User: What surface does this minibinder cover on its target, ferrous iron transport protein A from Actinomycetes?

Target: MNTVLNRRRPQEGGSTQVDGSRSLGQLSVGDQGTVSGLKPGIEPRLARRLIDLGFGTGTRVEVVRRAPLGDPCIYRVCGYEIALRSEQTRLITIQPDA

Starting binder: SEELRMKIKLDGTIIVKNLKTGKKIQVTLDEALIILEAALSDSPKAIQRMKNMLKARGINIDVGDNANAFVQRKIPKKGEDTVITVMFDNFQ

In silico complex, binder last:
């Protein structure tokens, strides 16, 4: 089981929904979705890491659990679990279930 | 980048392997938690505590105060050891 935790990055203010897309961080425990991409402007090596961890376009993601302190949140992807913080999940774009 | 693999055996034994060098050490639960704290918190102090502990056990790692950290756990099937990989990326 793979748990991935991200360290801090500068927070962008408020979420903005564009064309029905959502960030992974906007999903609730128990929700599922499909990765549609990464936020434009993401640092390239971070983008590569996230894709290598399974967050490439087309991957199914399930929100498993939120840590007691509200962050990190645990996701199931590609047969393992990853813990991610809001700093990273705001960078992962999700296509909502149809 | 620096990567540590923690294998938690069914008998409770915890082995940490430095994936860059191949060095393995057996750690206590408290020491494993120091590694996880460094990866799960936004704390340079937690990183330094991990580095000091690992150095005392013969593992030197190059992890900066602002490293991105990732903790991945393979979902074990019944009877399998738990495998946790901790990754630190310096983007400096």
């Amino acid at each position: 089981m793979n748990t991935v935790l991200n360290r801090r990055r500068p927070q962008e203010g408020g979420s903005t929904q564009v064309d029905g897309s959502r960030s992974l961080g906007q999903l609730s425990v128990g929700d599922q979705g499909t990765v549609s991409g990464l936020k434009p402007g993401i640092e390239p090596r971070l983008a590569r890491r996230l894709i290598d961890l399974g967050f490439g376009t087309g991957t199914r993601v399930e929100v498993v659990r939120r840590a007691p302190l509200g962050d990190p949140c645990i996701y199931r992807v590609c047969g393992y679990e990853i813990a991610l913080r809001s700093e990273q999940t705001r960078l992962i774009t999700i296509q909502p279930d149809a | 980048s620096e990567e540590l693999r923690m294998k938690i055996k069914l008998d409770g034994t915890i082995i940490v392997k430095n994936l860059k060098t191949g060095k393995k050490i057996q750690v206590t639960l408290d020491e494993a938690l120091i590694i996880l704290e460094a990866a799960l918190s936004d704390s340079p102090k937690a990183i330094q505590r991990m580095k000091n502990m690992l150095k005392a056990r013969g593992i030197n790692i190059d992890v900066g105060d602002n490293a991105n950290a990732f903790v991945q756990r393979k979902i074990p099937k019944k009877g399998e050891d738990t495998v946790i990989t901790v990754m630190f990326d310096n983007f400096q």

Expert: It covers an exposed strand and the neighboring helix, where leucines lie among arginines. The binder's fourth strand pairs with the target strand, while side chains from its fourth and fifth strands rest against the helix. All structures and binding effects here are computed, and confirming them would take experiments.

User: Round 1 is N66D/N68H. Binder N66, in a loop, has no stable target contact, and N68, on the fourth strand, grazes target Q88. True or false: this pair is predicted to favor binding.

Expert: False; it is predicted to disfavor binding strongly. No reliable bound arrangement emerges, and the sparse original contacts explain little. Neither substitution can be blamed alone, and the starting design remains the baseline.

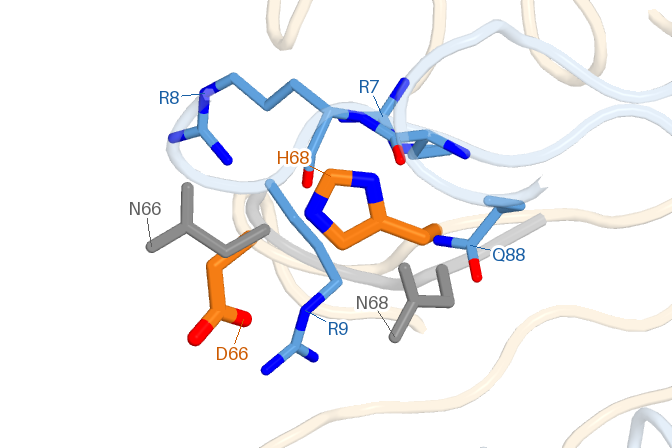
N66D/N68H overlaid on the earlier pose, with old side chains in gray, new ones in orange, and target R7, R8, R9 and Q88 in blue. Throughout, dashed lines are the polar contacts of just the one model drawn; some don't hold up in repeat predictions, and the text doesn't count them.

User: Binder F70, on the fourth strand, rests against target L46, R49 and L53. Is predicted binding impaired by F70L?

Expert: Yes, severely, and the binder can no longer be placed with confidence. Leucine is still hydrophobic, but it probably cannot cover this stretch of helix as a broad aromatic ring does.

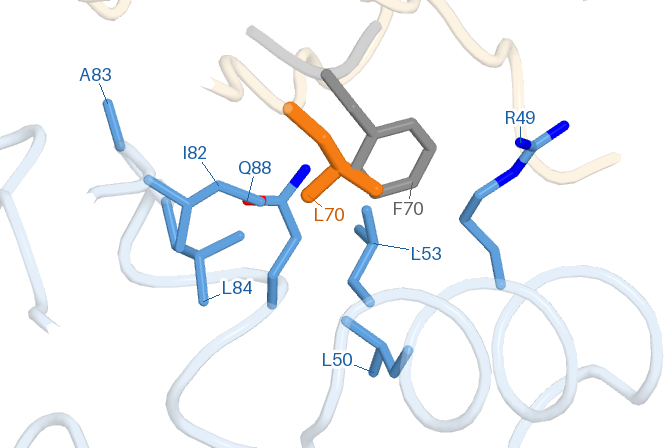
F70L among target R49, L50, L53, I82 and L84.

User: Round 3 is L29K/F91Y. Binder L29, in the first helix, makes no lasting target contact, while loop residue F91 lies against target R45 and L46. Is weaker binding predicted for this variant than for the baseline?

Expert: No; much better binding is predicted, and this becomes the baseline. K29 makes no lasting contact either, Y91 only brushes target R45, and binder I75 gains a backbone hydrogen bond with target G79. That bond may extend the strand pairing, but the contacts hardly explain so large a gain, and neither substitution can take sole credit.

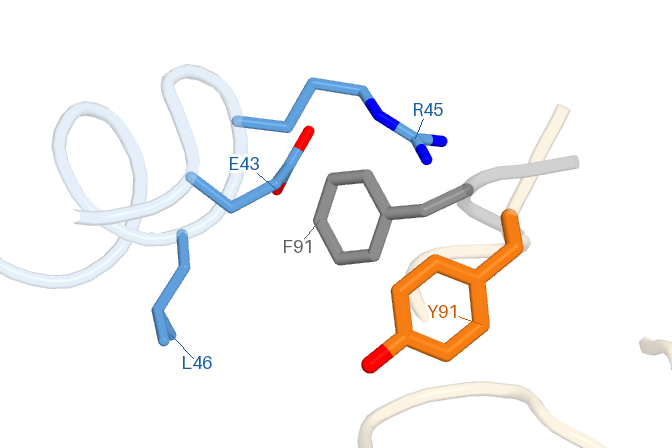
F91Y beside target E43, R45 and L46.

User: Binder F70 sits on target L46, R49 and L53, and Q72, along the same strand, on target Y80 and I82. What would you expect F70M/Q72V to do to binding strength, if anything?

Expert: Probably weaken it greatly. The complex has no dependable pose. Methionine gives up the flat ring and valine has less reach than glutamine, so either or both could loosen the packing.

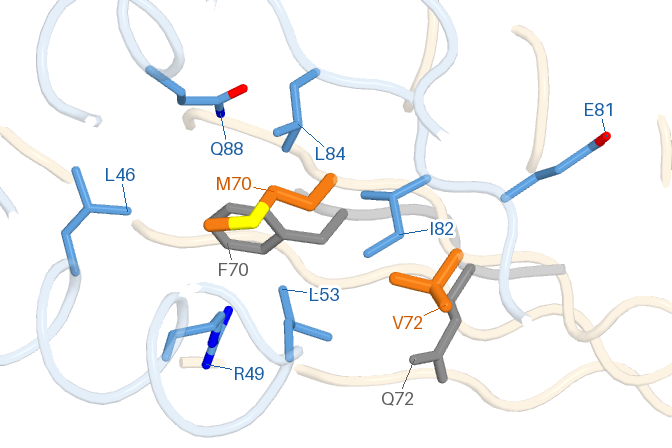
F70M/Q72V with target L46, R49, L53, E81 and I82.

User: Binder R73, on the fourth strand, holds target E81 through both a backbone hydrogen bond and a salt bridge. What's the predicted effect of R73N?

Expert: Negative, and strongly so. The binder's placement becomes uncertain. Asparagine lacks the positive charge and tends to suit strands poorly, so it may undermine the backbone pairing along with the salt bridge.

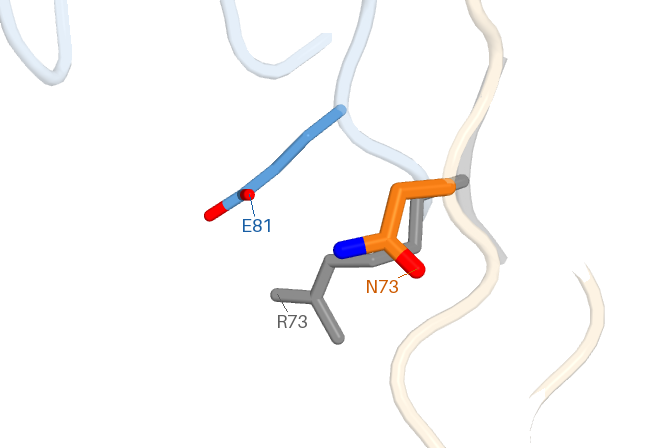
R73N opposite target E81.

User: Round 6 is Q72I/R73P, replacing the binder glutamine that contacts target Y80 and I82 and the arginine paired with target E81. True or false: this would favor binding in the predictions.

Expert: False; computed binding is far poorer, with no trustworthy pose. Proline has neither a backbone amide hydrogen nor a charge, making it a plausible disruptor of the pairing, though its effect cannot be separated from the isoleucine's.

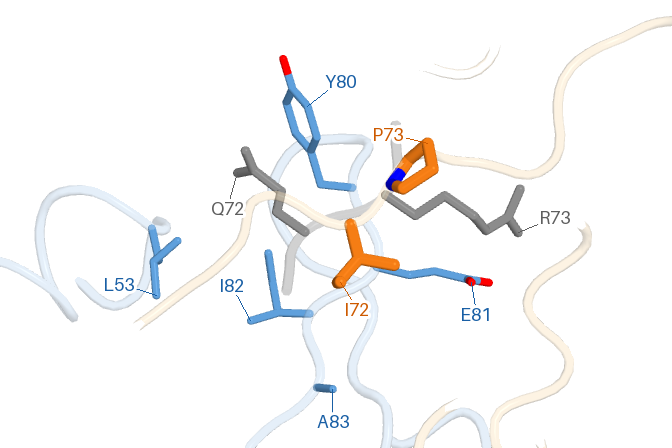
Q72I/R73P overlaid on the earlier pose, near target L53, Y80, E81, I82 and A83.

User: Is modelled binding impaired by Q72E alone, at the binder position touching target Y80 and I82?

Expert: Yes, badly, and no clear binding mode remains. Glutamate is nearly the same shape as glutamine, which points to charge. An acid is probably costly against these largely nonpolar side chains, with target E81 close by.

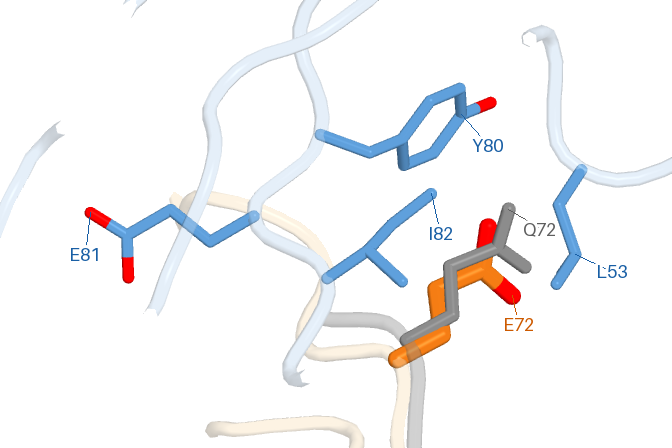
Q72E near target L53, Y80, E81 and I82.

User: In the current baseline, binder N68 has no persistent target contact. Is the N68V variant expected to bind less well?

Expert: No; better binding is expected, and N68V joins L29K/F91Y in the baseline. V68 lightly touches target Q88, the binder shifts, and its Y91 settles against target R45. Valine favors strands and may steady this one, since its own slight contact seems too little to explain the gain.

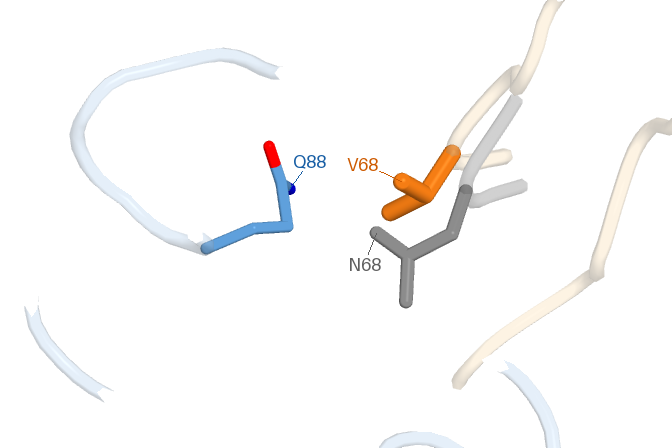
N68V beside target Q88.

User: Binder Q72 still lies against target Y80 and I82. What would you expect Q72Y to do to binding?

Expert: Probably weaken it. Y72 keeps both neighbors and reaches target L53, but binder E3 loses its salt bridge to target R49, binder F70 leaves target L46, and binder I75 loses its backbone bond to target G79. Binder D42 also nears the like-charged target E87. The bulky ring seems to gain its contact by displacing the rest of the interface.

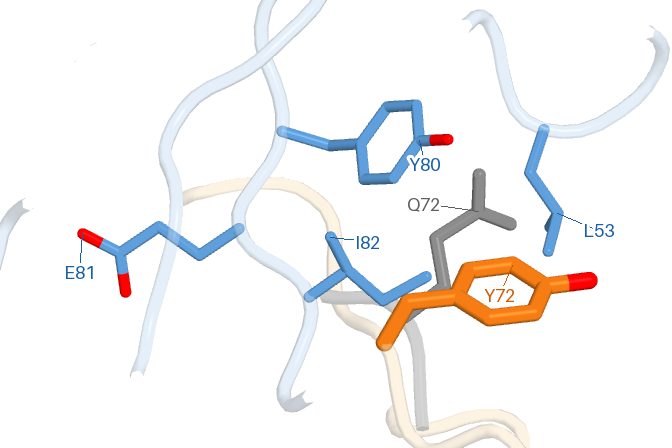
Q72Y with target L53, Y80, E81 and I82.

User: Binder Y91 now rests on target E43, R45 and L46. What's the computed effect of Y91I on binding?

Expert: Negative. I91 only skims target R45. Elsewhere, binder F70 picks up target Q88, and binder D42 approaches target E87. A compact branched side chain probably cannot span the start of the target helix as the ring does.

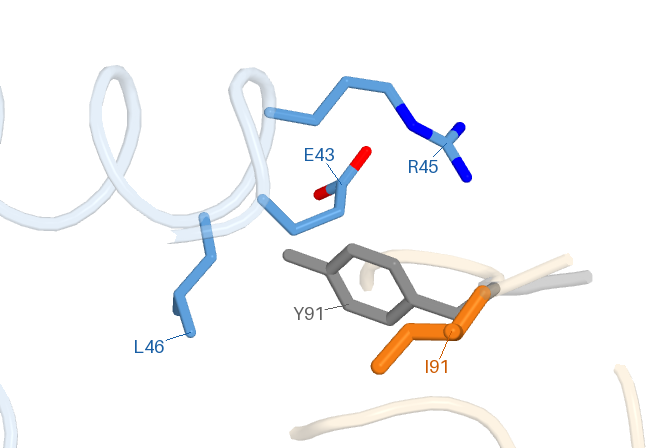
Y91I near target E43, R45 and L46.

User: Binder K74, on the fourth strand, leans on target Y80. True or false: relative to the baseline, K74M is predicted to favor binding.

Expert: False; it is predicted to disfavor it. M74 still meets target Y80, but binder Q72 loses target I82, and binder I75 loses both its packing and its backbone bond with target G79. Lysine may help keep this end of the strand aligned, although the contacts do not show how.

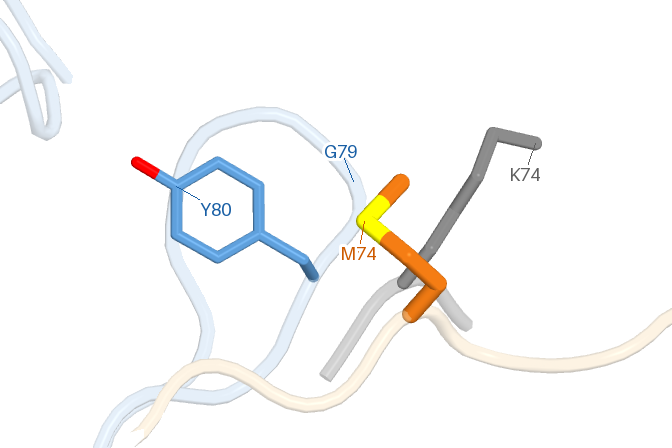
K74M beside target G79 and Y80.

User: Binder I75, in the following loop, nestles against target R76, G79, Y80 and E81, and bonds to the G79 backbone. Is predicted binding impaired by I75S?

Expert: Yes, heavily. S75 makes only glancing contact with target G79 and E81, while binder D42 comes against target R85 and near target E87. Small, polar serine probably lacks the bulk that seats the loop and positions its backbone for bonding.

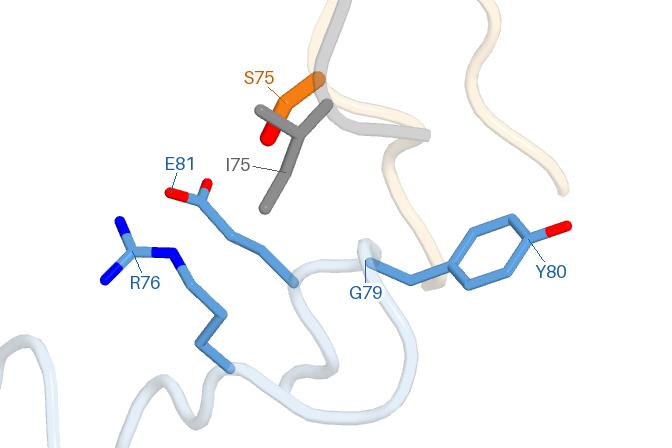
I75S with target R76, G79, Y80 and E81.

User: Binder E3, on the first strand, forms a salt bridge with target R49. Would the E3Q variant be predicted to bind less well?

Expert: No, comparable binding is predicted, and the baseline keeps E3. Q3 hardly reaches target R49, but target R85 gains a hydrogen bond from the backbone of binder A39 and a salt bridge with binder D42, which also nears target E87. The new bonds may compensate, or the original bridge may matter little because binder D89 also pairs with target R49.

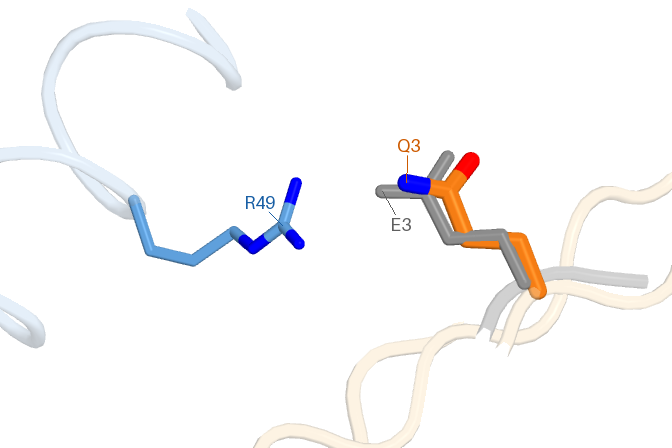
E3Q opposite target R49.

User: Round 14 is R73H/M87Y. Binder R73 has its backbone bond and salt bridge to target E81, and M87, on the fifth strand, covers target R49 and L53. What would you expect this to do to binding?

Expert: Probably weaken it. H73 keeps the backbone bond without the salt bridge, and Y87 keeps the methionine's partners. Binder F70 adds target Q88, and binder Q72 adds target L53. The lost charge pair is a plausible cause, but the larger tyrosine could contribute too.

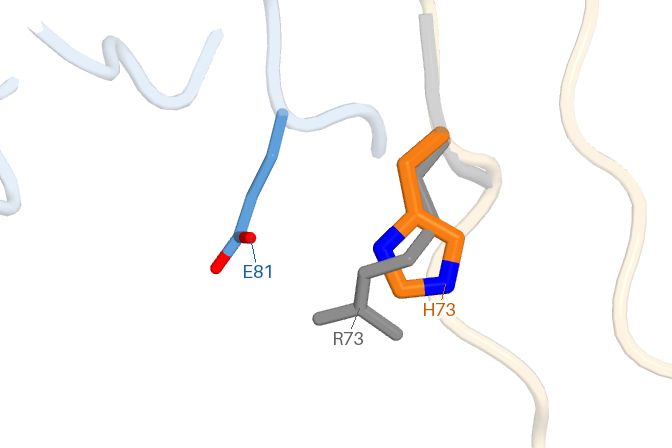
R73H facing target E81.

User: What's the predicted effect of M87D, where the binder's methionine lies across target R49 and L53?

Expert: Negative, by a wide margin. No convincing complex is predicted. Although an acid might seem to suit target R49, aspartate is short and would bring charge beside target L53, where nonpolar packing probably matters more.

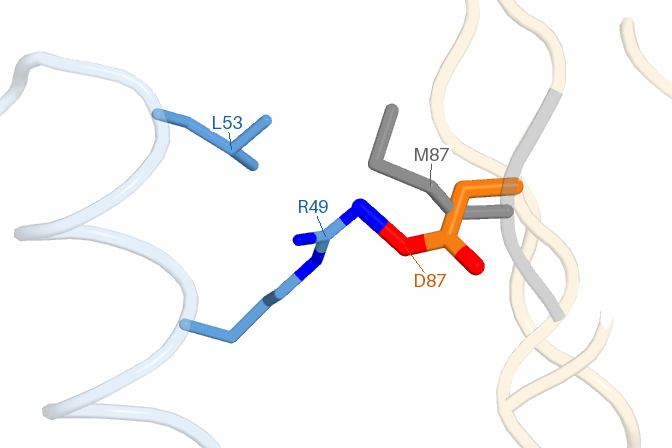
M87D near target R49 and L53.

User: Round 16 is Q72R, again at the binder's contact with target Y80 and I82. True or false: it would be expected to favor binding.

Expert: False; predicted binding is essentially unaffected, so Q72 stays. R72 keeps both contacts, and binder D42 moves near target E87. Arginine's flexible stem probably packs much as glutamine's does, and a positive tip appears acceptable near the target's acidic residues.

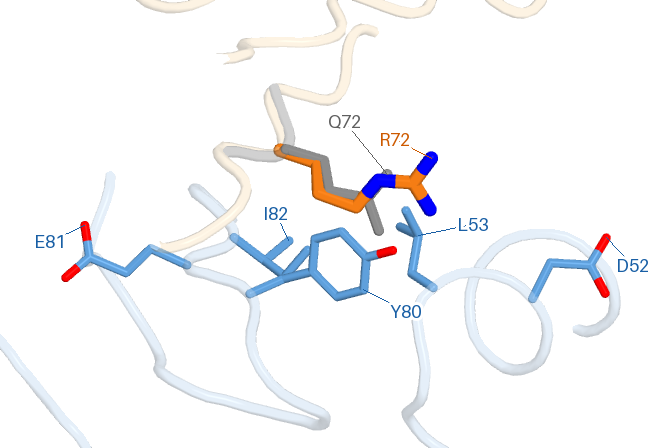
Q72R among target D52, L53, Y80, E81 and I82.

User: Which design comes out best overall?

Expert: The one carrying L29K/N68V/F91Y. It is predicted to bind far better than the start, with a confidently modelled interface.

Final binder: SEELRMKIKLDGTIIVKNLKTGKKIQVTKDEALIILEAALSDSPKAIQRMKNMLKARGINIDVGDNAVAFVQRKIPKKGEDTVITVMFDNYQ

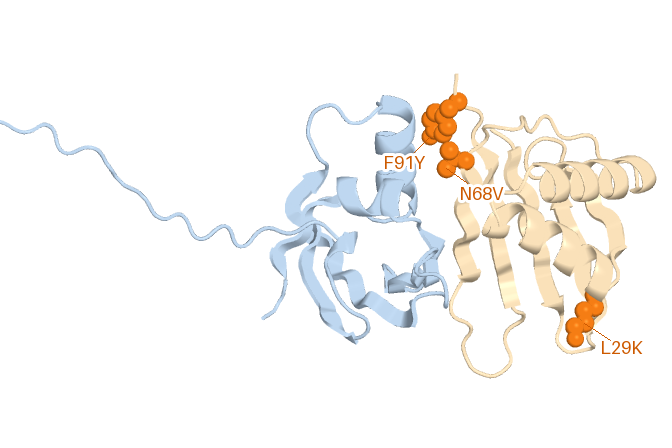
The whole final complex, with the target in pale blue, the binder in pale orange, and the L29K/N68V/F91Y side chains as orange spheres.

User: What does this target want from a binder?

Expert: The predictions favor an intact strand pairing, with the backbones of binder V71, R73 and I75 bonded to target A83, E81 and G79, respectively. Around it they favor phenylalanine at binder position 70 against target L46, R49, L53 and L84, arginine at 73 for target E81, lysine at 74, and a bulky hydrophobic residue such as isoleucine at 75. Against the target helix, they favor methionine at binder position 87 and an aromatic ring at 91. Valine helps at 68, while K29 and Y91 improve on the starting residues as a pair, with their separate shares unknown.

There is some freedom at binder position 3, which accepts glutamine, and at 72, which accepts arginine. The predictions argue against acids at 72 or 87, tyrosine at 72, smaller side chains at 70, 75 or 91, and substitutions at 73 that sacrifice its charge or its backbone pairing.